# Mutating a minibinder against a Clostridium thioredoxin domain-containing protein

The target was a thioredoxin domain-containing protein from Clostridium.

Target sequence: MEEIKNINYIENTIRDNSMVLIYFSSNEKCNVCTTLKDKVNVIGEKYNIKVFNVNIDNFKEASGRYNIFTVPTTLFYIEGKEILREGRYTSLMEFEEKIKRYCDLYGDISK

Starting binder: HIDPKKTYKATQKTAKAVRKIIKKDKNMSAKRKKKLIKILFIILRIVHILINYLESKGIGKKLIKKLEKLQNDAKDLIEELMN

Structure prediction before any mutation:
Amino acid sequence: MEEIKNINYIENTIRDNSMVLIYFSSNEKCNVCTTLKDKVNVIGEKYNIKVFNVNIDNFKEASGRYNIFTVPTTLFYIEGKEILREGRYTSLMEFEEKIKRYCDLYGDISK
Amino acid sequence: HIDPKKTYKATQKTAKAVRKIIKKDKNMSAKRKKKLIKILFIILRIVHILINYLESKGIGKKLIKKLEKLQNDAKDLIEELMN
Repeated sequence: MEEIKNINYIENTIRDNSMVLIYFSSNEKCNVCTTLKDKVNVIGEKYNIKVFNVNIDNFKEASGRYNIFTVPTTLFYIEGKEILREGRYTSLMEFEEKIKRYCDLYGDISK
Repeated sequence: HIDPKKTYKATQKTAKAVRKIIKKDKNMSAKRKKKLIKILFIILRIVHILINYLESKGIGKKLIKKLEKLQNDAKDLIEELMN
């Protein structure tokens, strides 16, 4: 998972990819972020979605820009638009099910 | 060659037609829901391309705002159909 440290790079990632997952995390405020990061990576690999990490510890601009009030938060973008937003995950299975539904429907038009 | 204003208007018209179908057909089949969702994703792609084009040229700020509203409208319709 590539870590992004520049707001313009986040915007370019959203612009340049048909689908992207953006994982917001903190080393200072989030004990579980490493474990959940790995699970988000697995989802990205399974559905062929690029996954990027944004650590907010020294990057409060990103928190404000994307309305990240808690970490971890995962954003799912399709065609430049935020389609899903999931915070702390007690039901990561439900999050993956939603991603699968979108990928199945979106995949038919992307070919 | 892209004509952003004409493309926006055609795309907006399609989104309005989808909204009317959703309001009118309260017992829509799963097959029809899938078809409408795919149309809405095509709308998202068109809007995405147009916004990127206009931004790359540094033009059309008012049109970009209209495209962003259409983008939000299309997303809302997708969510409604997805439940």

All structures and binding effects described here were predicted computationally, and none was tested by experiment.

## Mutant 1: N to D at position 72

Changing N to D at position 72 was predicted to be tolerated. On binder helix 3, a hydrogen bond to target K81 became a salt bridge, with no evident benefit from the added charge. The starting design remained the template, the best design so far and the basis for the next mutation.

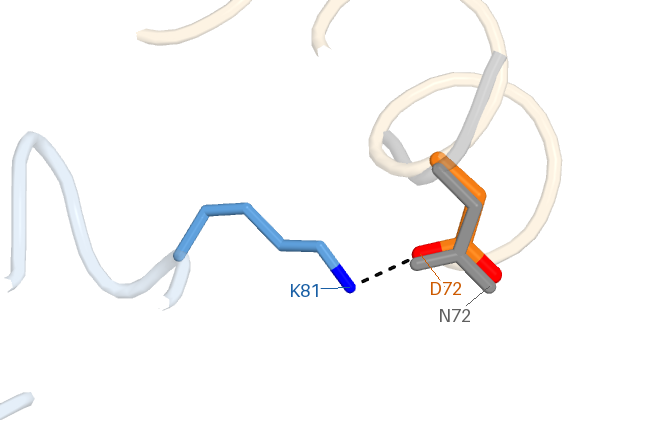
N to D at position 72 beside target K81, with the old side chain gray, the new one orange and the target residue blue. These views use one predicted model apiece and draw its polar contacts as dashes; the text counts only contacts that most of the models share.

## Mutant 2: F to M at position 41

The predicted effect of F to M at position 41 was positive. On binder helix 2, phenylalanine had rested against target I78, Y102, L105, Y106 and I109. Methionine kept only Y102, L105 and Y106, while binder K38 gained contact with target L105. A flexible chain may have fitted this hydrophobic patch better than a rigid ring. This mutant became the template.

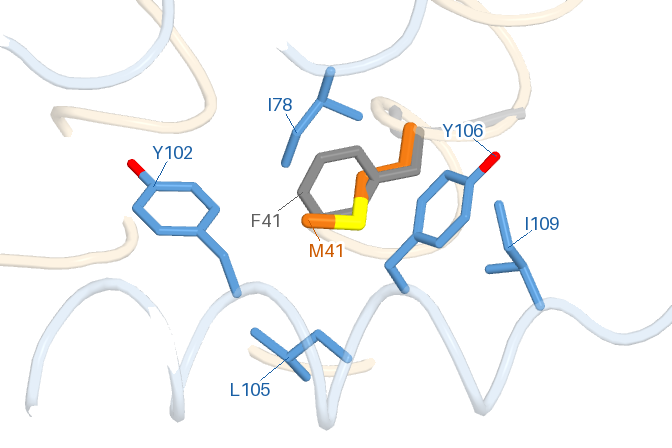
F to M at position 41, with target I78, Y102, L105, Y106 and I109.

## Mutant 3: K to E at position 5

K to E at position 5 had a neutral predicted effect and was not kept. Neither side chain made lasting contact with the target from this site on binder helix 1, which probably explained why reversing the charge mattered so little.

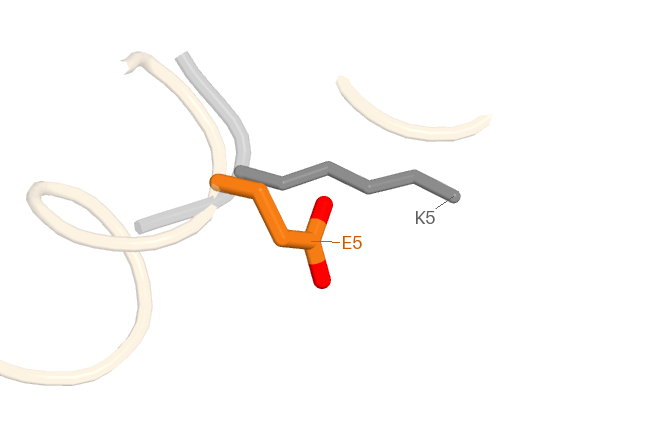
K to E at position 5, with no target residue near enough to draw.

## Mutant 4: H to E at position 48

H to E at position 48 was predicted to be severely damaging. The histidine, on binder helix 2, had lain against target R15 and E79 and hydrogen-bonded to their backbones. The mutant could not be placed reliably on the target, so repulsion from E79 was only a possible explanation.

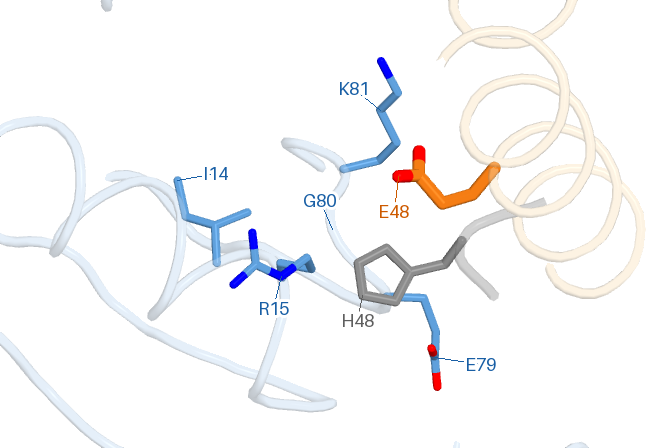
H to E at position 48, with target I14, R15, E79, G80 and K81.

## Mutant 5: L to E at position 44

For L to E at position 44, the predicted effect was strongly negative. The leucine, on binder helix 2, had only grazed target E79 and I83, yet the mutant had no dependable binding arrangement. Such light contacts did not explain the loss, though a charge near E79 may have been unfavorable.

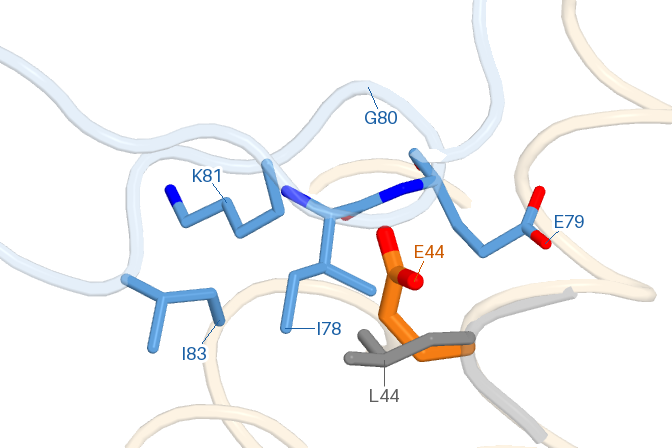
L to E at position 44, overlaid on the template's pose, with target I78, E79, G80, K81 and I83.

## Mutant 6: M to Y at position 41

Replacing M with Y at position 41 was predicted to be damaging. Tyrosine restored contact with target I78 and I109 and hydrogen-bonded to the backbone of target Y102, but binder K38 lost contact with target L105. As with phenylalanine, a ring touched more of the target yet fared worse, perhaps by disturbing the packing nearby. Methionine stayed.

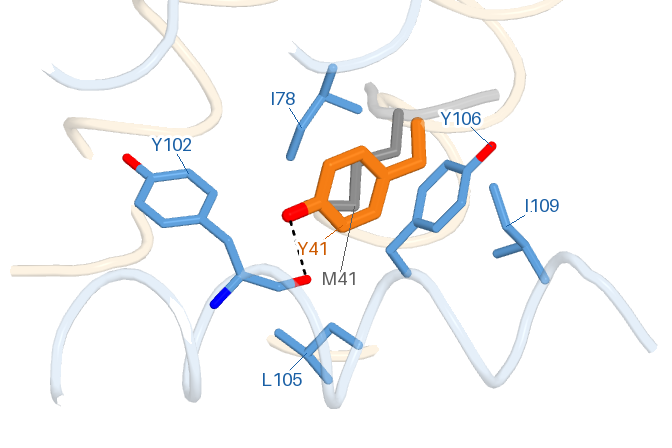
M to Y at position 41, with target I78, Y102, L105, Y106 and I109.

## Mutant 7: K to L at position 38

K to L at position 38 had a large negative predicted effect. On binder helix 2, leucine preserved the packing against target L105, D108 and I109 but gave up the salt bridge to D108. Binder K34 paired with D108 instead, and binder R45 settled against target Y106. Neither compensated, suggesting that the charge mattered specifically at position 38.

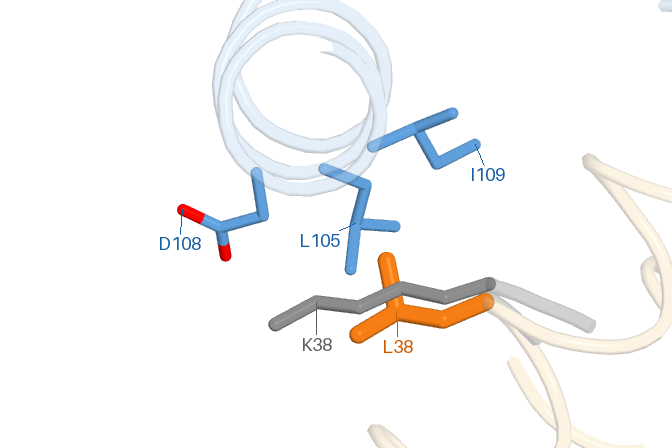
K to L at position 38, with target L105, D108 and I109.

## Mutant 8: H to Y at position 48

The mutation of H to Y at position 48 was predicted to be highly damaging. Tyrosine still lay against target R15 and E79 and also reached G80, but the backbone hydrogen bonds disappeared. The longer ring apparently could not reproduce histidine's polar fit.

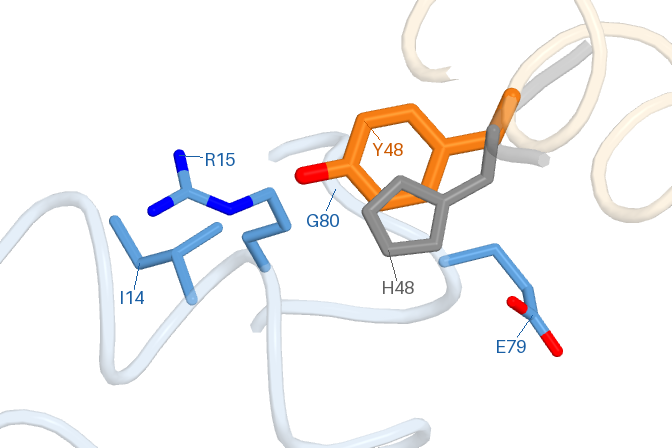
H to Y at position 48, with target I14, R15, E79 and G80.

## Mutant 9: I to R at position 78

The predicted effect of I to R at binder position 78 was sharply negative. The isoleucine, on helix 3, had leaned on target Y102, and with arginine no trustworthy complex emerged. A long, charged side chain was probably ill suited to this hydrophobic contact.

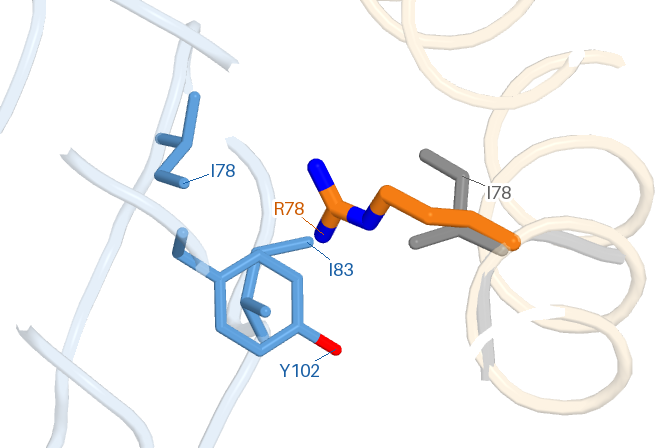
I to R at binder position 78, overlaid on the template's pose, with target I78, I83 and Y102.

## Mutant 10: R to M at position 45

R to M at position 45 was predicted to be very damaging. From binder helix 2, arginine had formed a salt bridge with target E79 and a hydrogen bond with Y106. Methionine packed against target E79, Y106 and I109, and binder H48 gained a hydrogen bond to E79. These contacts seemed a poor substitute for arginine's charged tip.

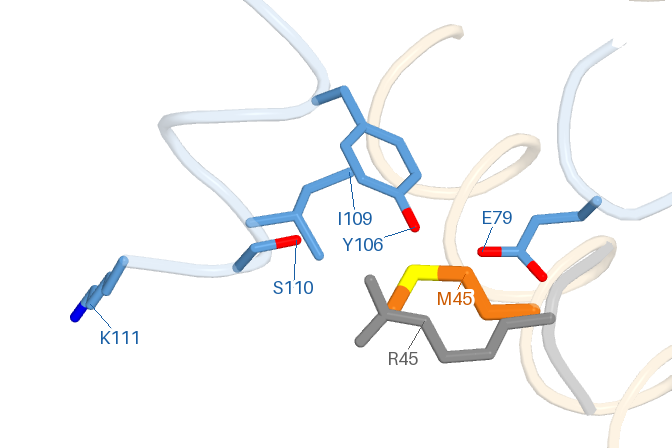
R to M at position 45, with target E79, Y106, I109, S110 and K111.

## Mutant 11: K to D at position 34

Changing K to D at position 34 was predicted to be advantageous. On binder helix 2, aspartate retained lysine's contact with target L105 and added a salt bridge to target R101. The gain plausibly came from offering that arginine an opposite charge in place of a like one. This mutant, which also carried M41, became the template.

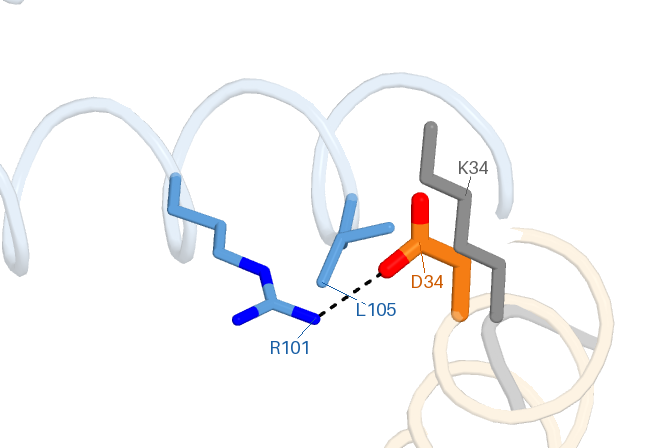
K to D at position 34, with target R101 and L105.

## Mutant 12: H to G at position 48

For H to G at position 48, the predicted effect was negative. Glycine made no persistent target contact, giving up both the packing and the backbone hydrogen bonds at target R15 and E79. The loss was milder than with glutamate or tyrosine on the earlier template, so a gap may have cost less than a mismatched side chain.

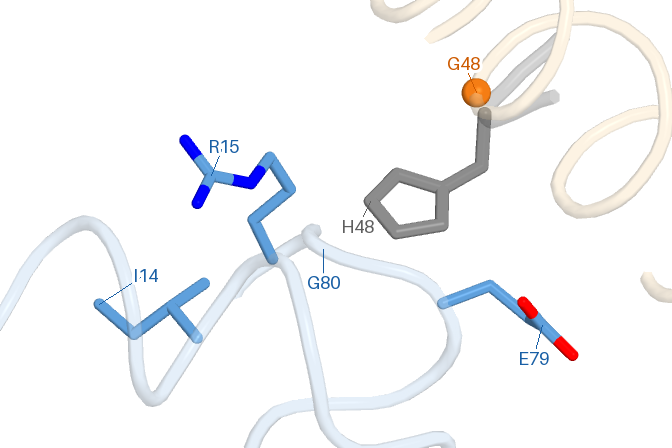
H to G at position 48, with target I14, R15, E79 and G80.

## Mutant 13: Q to K at position 71

Q to K at position 71 was predicted to be severely damaging. The glutamine, on binder helix 3, had rested against target K81, whereas the mutant's placement was uncertain. Repulsion between the neighboring lysines was a plausible cause.

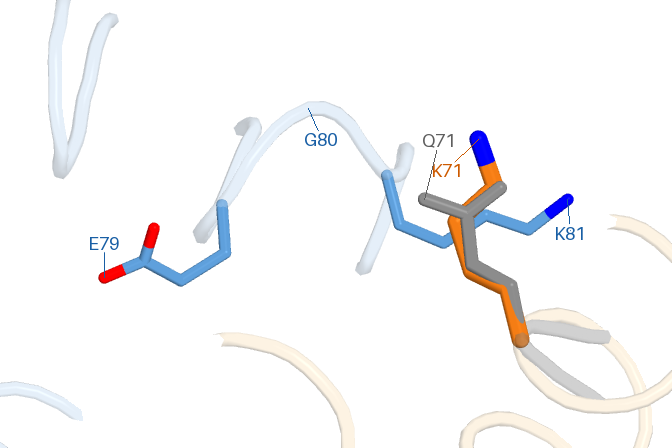
Q to K at position 71, overlaid on the template's pose, with target E79, G80 and K81.

## Mutant 14: K to E at position 5

Repeated on the template carrying D34, K to E at position 5 was again predicted to be tolerated. Neither residue engaged the target consistently, and the template kept its lysine.

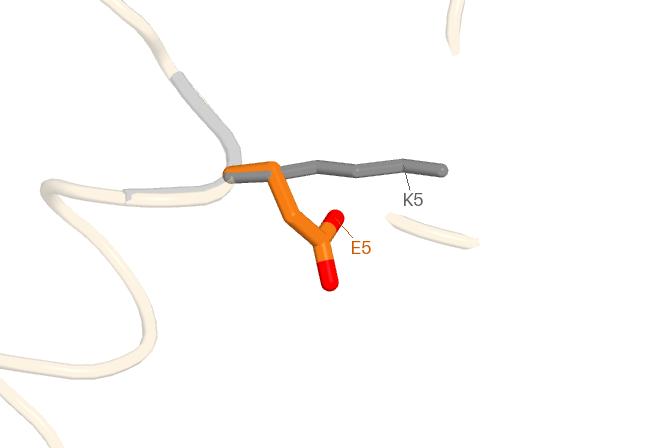
K to E at position 5, with no target residue close enough to show.

## Mutant 15: R to P at position 45

R to P at position 45 had a strongly negative predicted effect. In this template, arginine had paired with target E79, packed against I109, and hydrogen-bonded to Y106, S110 and the I109 backbone. The mutant yielded no reliable complex. Proline could not supply that polar network and may also have distorted binder helix 2.

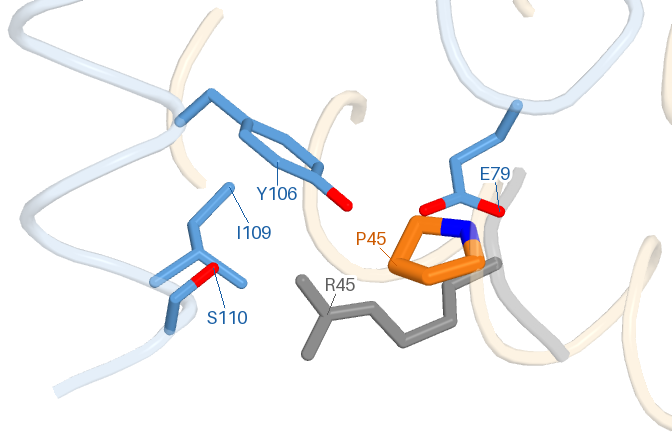
R to P at position 45, with target E79, Y106, I109 and S110.

## Mutant 16: M to V at position 41

The mutation of M to V at position 41 was predicted to be highly damaging. Valine touched target Y102 and Y106, but both it and binder K38 lost contact with target L105. A new contact between binder M82 and target K98 did not compensate. Valine was probably too short to span the patch, and its branched shape generally suits helices poorly.

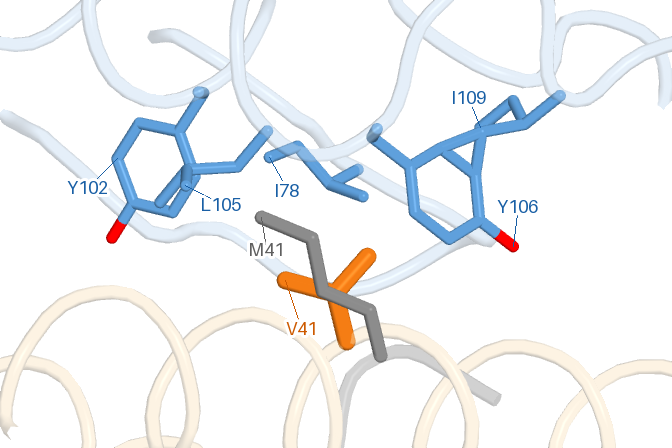
M to V at position 41, with target I78, Y102, L105, Y106 and I109.

## Mutant 17: L to E at position 44

When L to E at position 44 was repeated on the template carrying D34, the predicted effect was again strongly negative. Leucine had only brushed target I78, E79 and I83, and the mutant could not be positioned with confidence. The contacts again left the size of the loss unexplained.

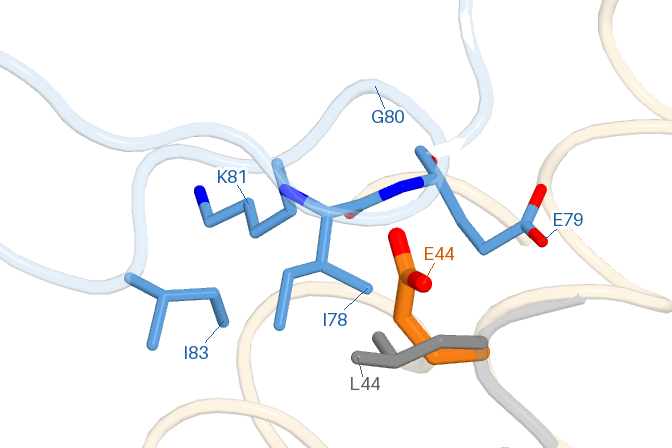
L to E at position 44, overlaid on the template's pose, with target I78, E79, G80, K81 and I83.

## The final design and what the predictions favored

The best design combined F to M at position 41 with K to D at position 34. Together, these mutations were predicted to be highly advantageous relative to the start.

Final binder: HIDPKKTYKATQKTAKAVRKIIKKDKNMSAKRKDKLIKILMIILRIVHILINYLESKGIGKKLIKKLEKLQNDAKDLIEELMN

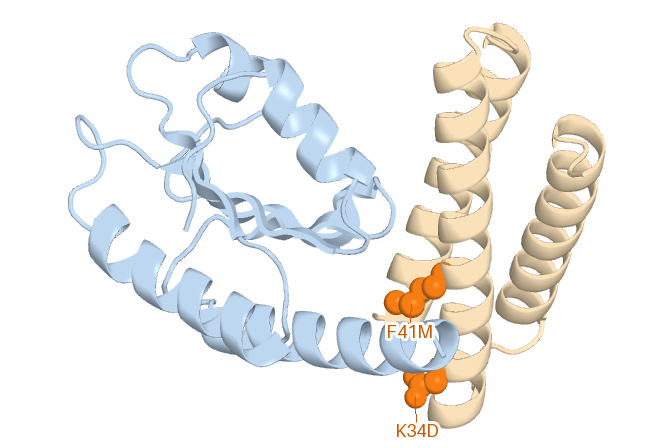
The final complex, with the target pale blue, the binder pale orange and the mutated side chains D34 and M41 as orange spheres.

The predictions favored a hydrophobic center bordered by matched polar groups, all carried on binder helices 2 and 3. Against target Y102, L105 and Y106, flexible M41 was preferred to aromatic rings or valine, with binder I37, I42, I78 and M82 packing nearby. Around them, the favored residues were acidic D34 facing target R101, basic K38 facing target D108, and basic R45 facing target E79. Binder H48 supplied hydrogen bonds to the target backbone at R15 and E79. Beside target K81, neutral Q71 was preferred to lysine, while position 72 accepted asparagine or aspartate.

The changes to avoid, by these predictions, were hydrophobic replacements for binder K38 or R45, proline at 45, glutamate at 44, positive charge at 71 or 78, and glutamate, tyrosine or glycine in place of H48.